# Editing a nanobody against a clostridial SocA family protein

The starting design is a 126-residue nanobody that lays its third complementarity-determining region (CDR3) along a loop of the target, while CDR1 and CDR2 face nearby helices. The target is a SocA family protein from Clostridia, possibly a single domain of it. Every structure and every effect on binding described here comes from computation, not experiment. Numbering is sequential along each chain and follows no antibody scheme.

Target sequence: MSVTMNRLLALVYVVTRGQEKMGAVGHTLVQKLFYLLQAGKKVPLGYKFRLYHYGPYCHELWGDLNVLEEYGYLSIKTKSNGFGYEITATDTGRAAVEENRDVEADLQDQVQELLELLGGEPVRKLEALATTHYVCNDWGEKGVNASKEQVIASVLNLKPHLHRSEVEVALTTLEEKGLNR

Starting design: DVQLVESGGGLVQAGGSLRLSCAASGFTVSTSWLYWGRQAPGKGREWVSGIIGNGGITAYASSVKGRFTISRDNAKNTLYLQMNNLKPEDTALYYCVKRIIYEEPSDDDDDDDYYWGQGTQVTVSS

The two are predicted to dock like this:
């Protein structure tokens, strides 16, 4: 099965399990979860995440979500407030997950592991985790010495609406879960 | 259009100092993520130092920490690298580098994470 086929199934799986766990799945949640799957858990999904003012984002992932809607696996609707999206699995999408429940079982376990880290504010926590991981990885790839304080300052520069304490917790979580390797 | 123009390179004896400049246009240095990179003969590019955000948070590679200082002059829109106690292994082409932070999603993602200047040569004689 090709890498493209496997990652399309992964998207439907994440939407399905995300709905079960949290009741609603938005675009931001999917982006940040897949960032952590790929960059933190080292799952080889073939996405390239670039830095935007709002943090790491993958345009191809958004494209894949729209392909899945076009083929009837997902439904993507603008939220009633006009900002953001609600993404749901269709009956066809859920059936595809069930028919392929043994495909990428390790990926499914890793998705479940990440979902268990999320509390009552899953999107905000994912945002903090993903942005903090991106900054840590950026400095690490460059081989430059960055202190915890410098990482926190960089994250807050990207995401000024986050509280310092949220970034500190994100750093601790990444270290404790081995996501910063 | 983003442009990065390095200057201040040259030949210097070991133990000497140089100050590199990078004149920036098309963006504001005070809020950007900026770096110095270098490439020694026969080697790949490596990162030397960075300065990011409006807080001016700096970091350095282990090989230059304590000897090099990155700074910027917001009024002149210029990035600097003060290089002290230079060693022959510091000989390299030095690049001013800006991280691309995208405004809108784009279909083109080829090699578009950074803008690199043309570089200024630093040669340290023993």
């Amino acid at each position: 099965m090709s890498v493209t086929m496997n990652r399309l199934l992964a998207l439907v799986y994440v939407v399905t399990r995300g709905q079960e766990k949290m009741g609603a799945v938005g675009h931001t949640l999917v982006q940040k979860l897949f960032y952590l799957l790929q960059a933190g858990k080292k799952v080889p999904l073939g996405y390239k995440f670039r830095l935007y003012h709002y943090g790491p984002y993958c345009h191809e992932l958004w494209g894949d979500l729209n392909v899945l809607e076009e083929y009837g696996y997902l439904s993507i609707k603008t939220k009633s407030n006009g900002f953001g999206y609600e993404i749901t699995a269709t009956d066809t999408g859920r059936a595809a997950v069930e028919e392929n429940r043994d495909v990428e079982a390790d990926l499914q376990d890793q998705v479940q592991e990440l979902l268990e880290l999320l509390g009552g504010e899953p999107v905000r926590k994912l945002e903090a985790l993903a942005t903090t991981h991106y900054v840590c990885n950026d400095w690490g790839e460059k081989g430059v010495n960055a202190s915890k304080e410098q990482v926190i300052a960089s994250v807050l520069n990207l995401k000024p609406h986050l509280h310092r304490s949220e970034v500190e917790v994100a750093l601790t979580t990444l270290e404790e879960k081995g996501l910063n390797r | 259009d983003v442009q990065l123009v390095e200057s201040g390179g040259g030949l210097v004896q070991a133990g000497g100092s140089l100050r590199l400049s990078c004149a920036a246009s098309g963006f504001t240095v005070s809020t950007s993520w900026l770096y110095w990179g270098r490439q020694a003969p026969g080697k790949g590019r490596e990162w030397v130092s960075g300065i990011i955000g409006n807080g001016g948070i700096t970091a350095y590679a282990s090989s230059v920490k304590g000897r090099f200082t990155i700074s910027r002059d917001n009024a002149k829109n210029t990035l600097y690298l003060q290089m002290n106690n230079l060693k022959p292994e510091d000989t390299a082409l030095y690049y001013c580098v800006k991280r691309i932070i995208y405004e809108e999603p784009s279909d083109d993602d080829d090699d578009d994470d950074y803008y690199w200047g043309q570089g200024t040569q630093v040669t340290v004689s023993s």

In CDR3, the binder's Ile101, Tyr102 and Glu103 follow the target loop from Arg50 to His53, while its Arg99 and Tyr114 engage the target's Asp138. The binder's Tyr35, Ile52 and Ala59 gather around the target's Trp139, and its Trp33 hydrogen-bonds to the target's Asn157. All edits are to the binder, and each variant is built on and compared with the current lead, initially this design.

## A59L

Ala59 in CDR2 rests against the target's Trp139. The predicted binding outlook for leucine here is neutral, and the lead is unchanged. Leu59 also reaches the target's Val144, but the binder's Ile52 loses touch with Trp139 and Ser154, so gain and loss may cancel.

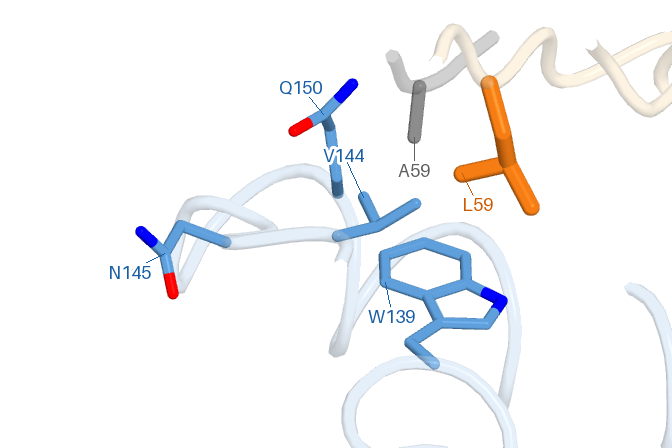
A59L near the target's Trp139 and Val144, with the old side chain gray, the new one orange and target residues blue. The close-ups each come from a single predicted structure, whose polar contacts are dashed; a bond that most other predictions lack is treated as absent in the text.

## Y102K, E103R and D108L

In CDR3, Tyr102 lies against the target's Arg50 and Tyr52 and pairs its backbone with Leu51 and His53. Glu103 hydrogen-bonds to His53, and Asp108 has no lasting contact. This variant is predicted to bind more loosely and is set aside. Lys102 loses Arg50 and the bond to Leu51, Arg103 touches His53 without a hydrogen bond, and Leu108 finds no partner. Positive charge near Arg50 may be unfavorable, although no edit is isolated.

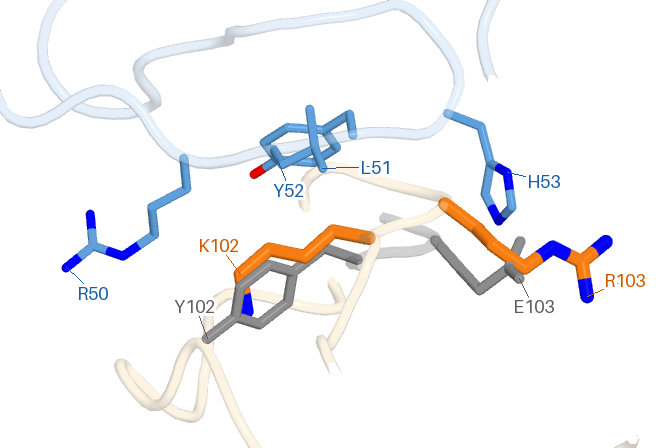
Y102K and E103R beside the target's Arg50, Leu51, Tyr52 and His53.

## I100Y, Y102N and D110E

Tyr102 is replaced again, along with CDR3's Ile100 and Asp110, which only graze the target's Leu51 and Arg50, respectively. The computed result is much weaker binding than the current lead, which stays. No reliable binding arrangement emerges. Small, polar asparagine may cover the loop poorly, but the other edits could also be responsible.

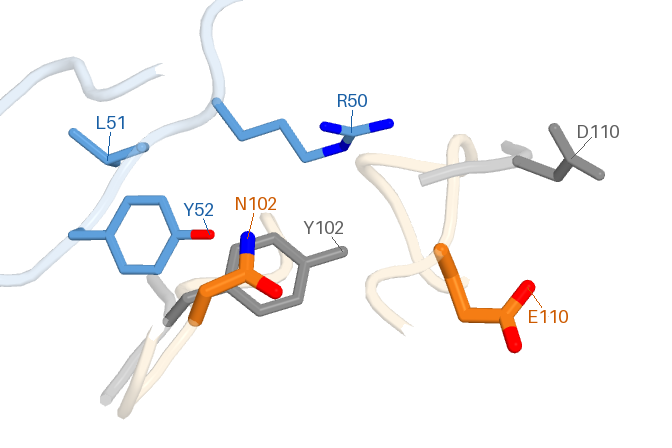
Y102N and D110E with the target's Arg50, Leu51 and Tyr52.

## R99F

Arg99 in CDR3 hydrogen-bonds to the target's Tyr134 and forms a salt bridge with Asp138, but sits near the like-charged Lys142. The predicted outlook for phenylalanine is negative, and it is not kept. The complex is too uncertain to assign contacts. A rigid, nonpolar ring plausibly fits badly among these polar groups.

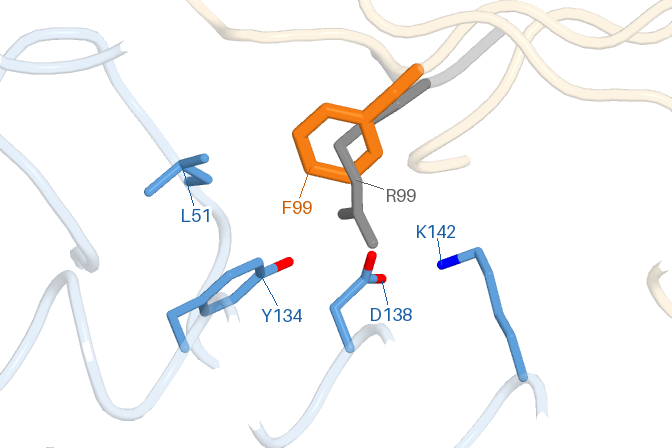
R99F among the target's Leu51, Tyr134, Asp138 and Lys142.

## Y102G

This edit removes the ring that Tyr102 holds against the target's Arg50 and Tyr52. The variant is expected to bind more loosely and is dropped. Gly102 retains the backbone hydrogen bonds to Leu51 and His53, but the packing disappears. Backbone pairing alone therefore seems insufficient, and glycine's flexibility may add a cost.

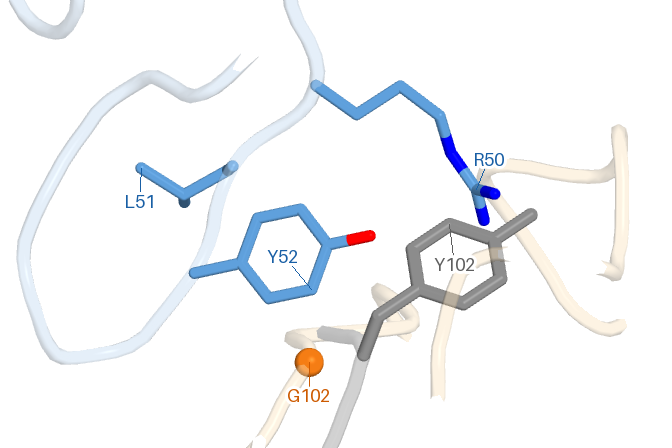
Y102G opposite the target's Arg50, Leu51 and Tyr52.

## Y102L

Here an aliphatic side chain replaces the same ring beside the target's Arg50 and Tyr52. Modelled binding is tighter, and this variant becomes the current lead. Leu102 preserves both packing and backbone pairing. Further along CDR3, Asp111 and Asp112 gain backbone hydrogen bonds to the target's Lys48 and Arg50, respectively, and Asp113 forms a salt bridge with Arg50. Leucine may cover the site while letting this acidic stretch settle closer.

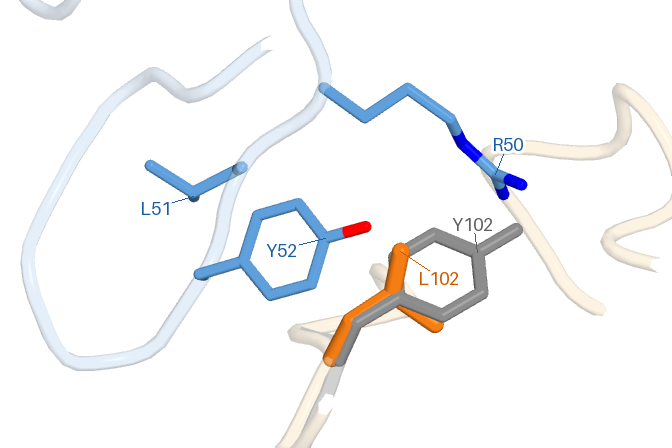
Y102L next to the target's Arg50, Leu51 and Tyr52.

## Y35H, A59D and D109L

In the current lead, Tyr35 of CDR1 leans on the target's Lys142, Ala59 touches Trp139 and Val144, and Asp109 of CDR3 brushes Arg50 and Tyr52. The predicted outlook is strongly negative, so none of these edits is retained. The variant has no dependable placement on the target. Burying aspartate against a hydrophobic patch is a plausible cause, though inseparable from the other changes.

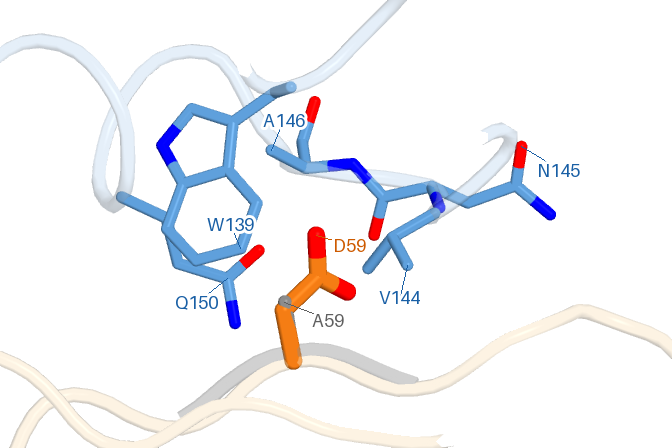
A59D near the target's Trp139, Val144 and Ala146, with the variant superposed on the earlier design's pose.

## L102F, E103T and S106E

Leu102 covers the target's Arg50 and Tyr52, while Glu103 now only skims Tyr52 to Tyr54 and Ser106 skims His59. This variant is predicted to bind more tightly and takes over as lead. Phe102 keeps leucine's contacts, Thr103 settles against His53, and Glu106 has no stable partner. The binder's Pro105 leaves Tyr52 and Tyr57, while its Asp108 gains a salt bridge to Arg50 and a hydrogen bond to Tyr52. That rearrangement may explain the improvement, but no single edit can be credited.

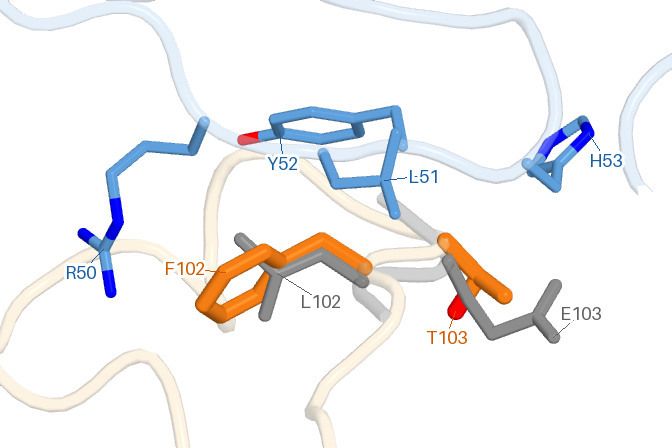
L102F and E103T along the target's Arg50, Leu51, Tyr52 and His53.

## I57V

Ile57 in CDR2 sits against the target's Gln150 and Ala153, both in a helix. With valine, computed binding is on par with the current lead, which stays. Val57 touches the same residues, suggesting that isoleucine's extra methyl group contributes little.

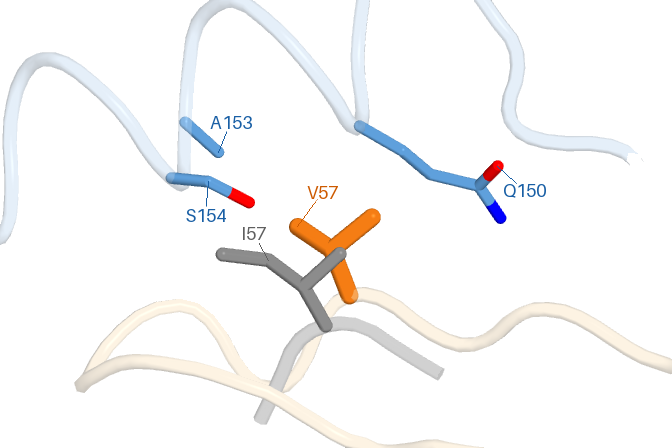
I57V facing the target's Gln150, Ala153 and Ser154.

## I57V, A59L and D112R

Ile57 contacts the target's Gln150 and Ala153, Ala59 contacts Trp139, and Asp112 makes a backbone hydrogen bond to Arg50. The predicted outlook is positive, and all three edits are carried forward. Val57 and Arg112 keep these contacts, and Leu59 adds Val144. The binder's Asn54 gains a hydrogen bond to the target's Asn157, while its Tyr114 loses one to Asp138. Both CDR2 edits are neutral alone, so D112R or the combination may be responsible; the contacts do not settle which.

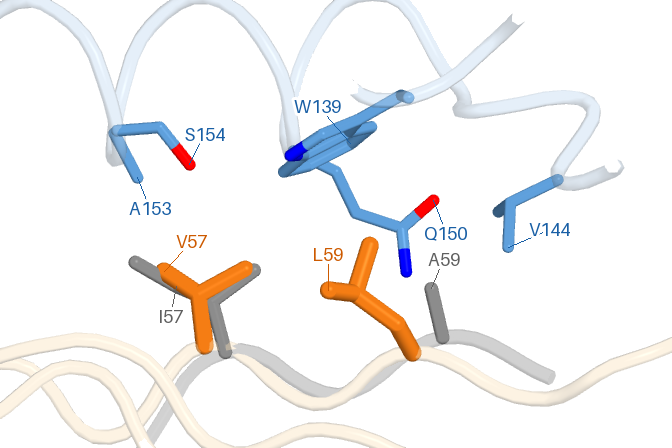
A59L and I57V with the target's Trp139, Val144, Gln150 and Ala153.

## F102Y, D108Y and D111G

Phe102 lines the target loop, Asp108 makes polar contacts with the target's Arg50, Tyr52 and His59, and Asp111 forms a salt bridge with Lys48. The variant is expected to bind more loosely and is not adopted. Tyr102 retains phenylalanine's contacts, but Tyr108 disengages and Gly111 only grazes Arg50. The binder's Asp110 and Arg112 also lose their backbone bonds to Arg50. Removing acids from this basic patch probably contributes, although the restored hydroxyl at 102 may matter too.

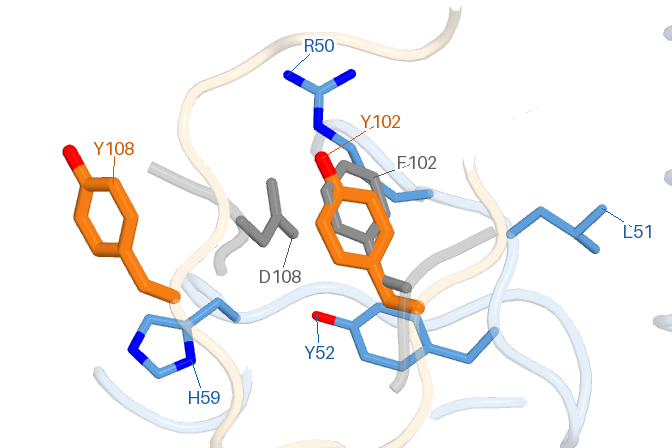
F102Y and D108Y beside the target's Arg50, Tyr52 and His59.

## Y35D, G53P and D111Y

Tyr35 rests on the target's Lys142, Gly53 of CDR2 lightly touches Asn157, and Asp111 pairs with Lys48. Modelled binding is far weaker, and the lead stands. No trustworthy complex is obtained. Aspartate could be repelled by the target's Asp138, proline could distort CDR2, and tyrosine cannot form the salt bridge, but these possibilities cannot be separated.

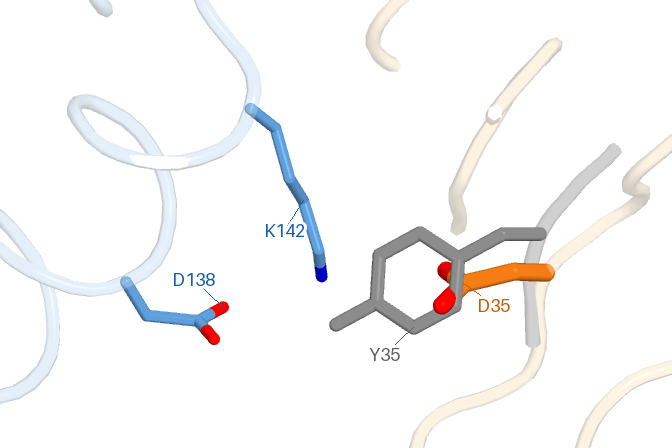
Y35D near the target's Asp138 and Lys142.

## R99Q

Arg99 touches the target's Leu51 and bonds to Tyr134 and Asp138, still close to Lys142. The predicted outlook for glutamine is positive, and this variant becomes the current lead. Gln99 keeps only the Leu51 contact. Elsewhere, the binder's Tyr35 gains a hydrogen bond to the target's Trp139, and its framework Tyr60 pairs backbones with Asn145. Relief of repulsion from Lys142 may outweigh the lost salt bridge. Phenylalanine also removes the charge yet fares worse, so glutamine's polarity or slimmer shape probably matters as well.

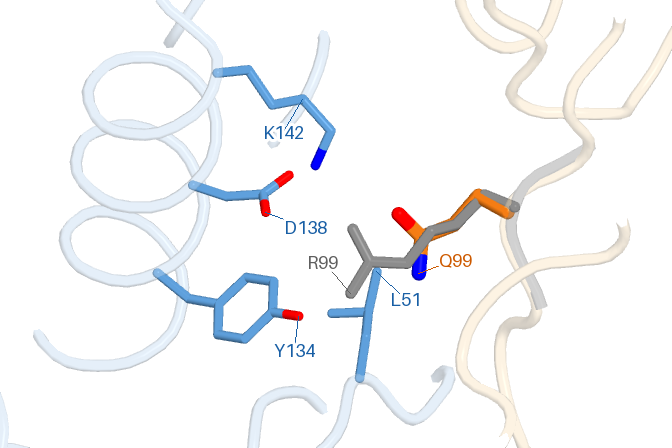
R99Q among the target's Leu51, Tyr134, Asp138 and Lys142.

## I101G

Ile101 in CDR3 bridges the target's loop residues Leu51, Tyr52 and His53 and its helical Leu158. With glycine, the nanobody is predicted to bind much more loosely, and the edit is discarded. Its position on the target becomes uncertain, consistent with the loss of a hydrophobic anchor and a more flexible backbone.

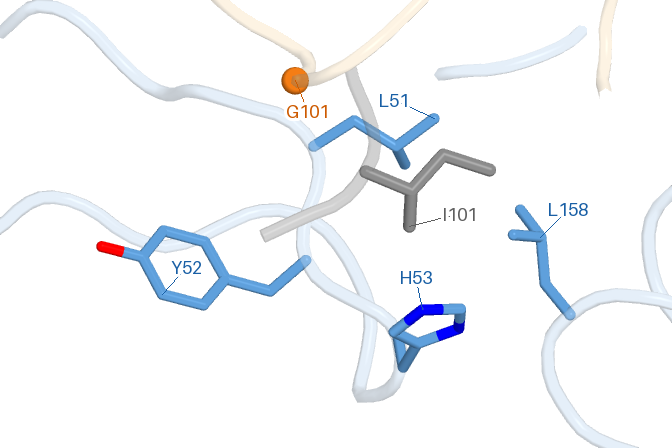
I101G by the target's Leu51, Tyr52, His53 and Leu158, with the variant superposed on the earlier design's pose.

## L59F, I101L and F102Y

Leu59 contacts the target's Trp139, Val144 and Ala146, Ile101 spans the loop and Leu158, and Phe102 covers Arg50 and Tyr52. Computed binding falls far below the current lead, which is retained. Phe59 loses Ala146 and Leu101 loses Leu158, while Tyr102 keeps phenylalanine's contacts. Hydrogen bonds to the target's Trp139, Asn145 and Gln150 also vanish, despite new packing by the binder's Trp33 and Ile52. These conservative changes together appear to shift the fit.

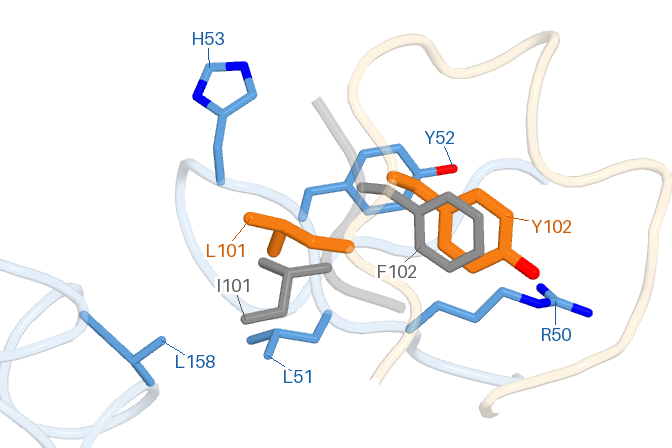
F102Y and I101L with the target's Arg50, Leu51, Tyr52, His53 and Leu158.

## I101T

Threonine keeps the beta branching of Ile101, which contacts the target's Leu51, Tyr52, His53 and Leu158, but is smaller and polar. The predicted outlook is negative, and isoleucine stays. Thr101 holds Tyr52 and His53 but misses both leucines. Together with the glycine result, this suggests the site needs a nonpolar side chain with enough reach.

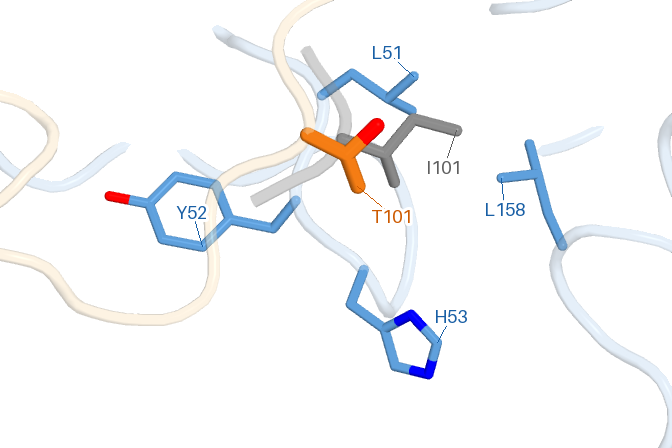
I101T facing the target's Leu51, Tyr52, His53 and Leu158.

## L59F

This edit alone enlarges Leu59, which sits against the target's Trp139, Val144 and Ala146. The variant is predicted to bind more loosely, leaving the lead unchanged. Phe59 loses Ala146, and hydrogen bonds break between the binder's Tyr35 and the target's Trp139, and between the binder's Tyr60 and Ser62 and the target's Asn145. Since alanine and leucine are both tolerated, the ring is probably too bulky. The milder decline suggests that I101L or F102Y adds to the loss in the triple variant.

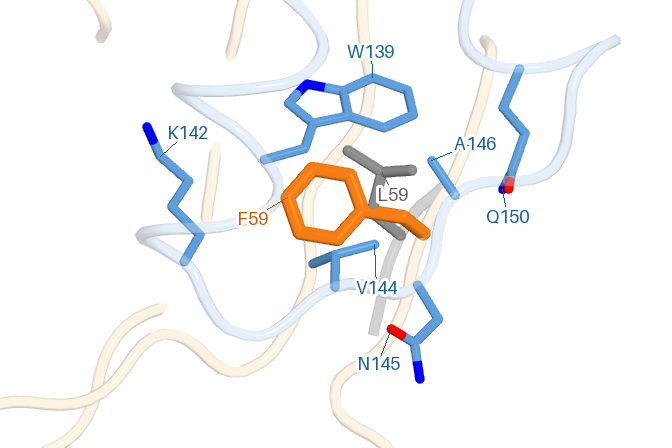
L59F among the target's Trp139, Val144, Asn145 and Ala146.

## The resulting design and the target's preferences

The best design overall is the lead established by R99Q. It differs from the start by I57V, A59L, R99Q, Y102F, E103T, S106E and D112R. It is predicted to bind far better than the starting design, with a confidently modelled interface.

Final design: DVQLVESGGGLVQAGGSLRLSCAASGFTVSTSWLYWGRQAPGKGREWVSGIIGNGGVTLYASSVKGRFTISRDNAKNTLYLQMNNLKPEDTALYYCVKQIIFTEPEDDDDDRDYYWGQGTQVTVSS

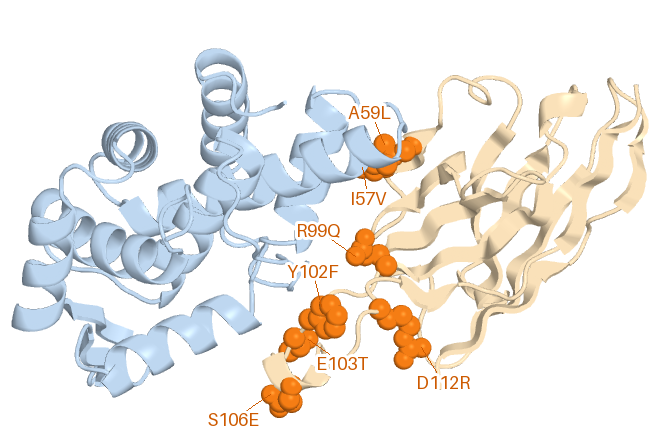
The whole final complex, with the target pale blue, the binder pale orange and side chains that differ from the start as orange spheres.

Along the target's Arg50 to His53 loop, the predictions favor backbone pairing supported by nonpolar side chains. Binder position 101 does best with isoleucine, which reaches both Leu51 and Leu158. Position 102 favors leucine over tyrosine or glycine, and phenylalanine serves in the best combination. Acidic residues at binder positions 108 and 113 complement the target's Arg50 and Lys48, though their contributions are not isolated.

On the helical side, the predictions favor neutral, polar glutamine at binder position 99, near the target's Asp138 and Lys142. Position 59 accepts alanine or leucine against Trp139, and position 57 accepts isoleucine or valine. The binder's Trp33, Tyr35 and Tyr114 supply aromatic packing and hydrogen bonds, while Tyr60 and Ser62 hold the target's Asn145. The predictions argue against phenylalanine at 59 or 99, glycine at 101 or 102, and threonine at 101. Replacing Tyr35, or placing a charge at 59 or 102, also looks risky, although that evidence comes only from combined edits.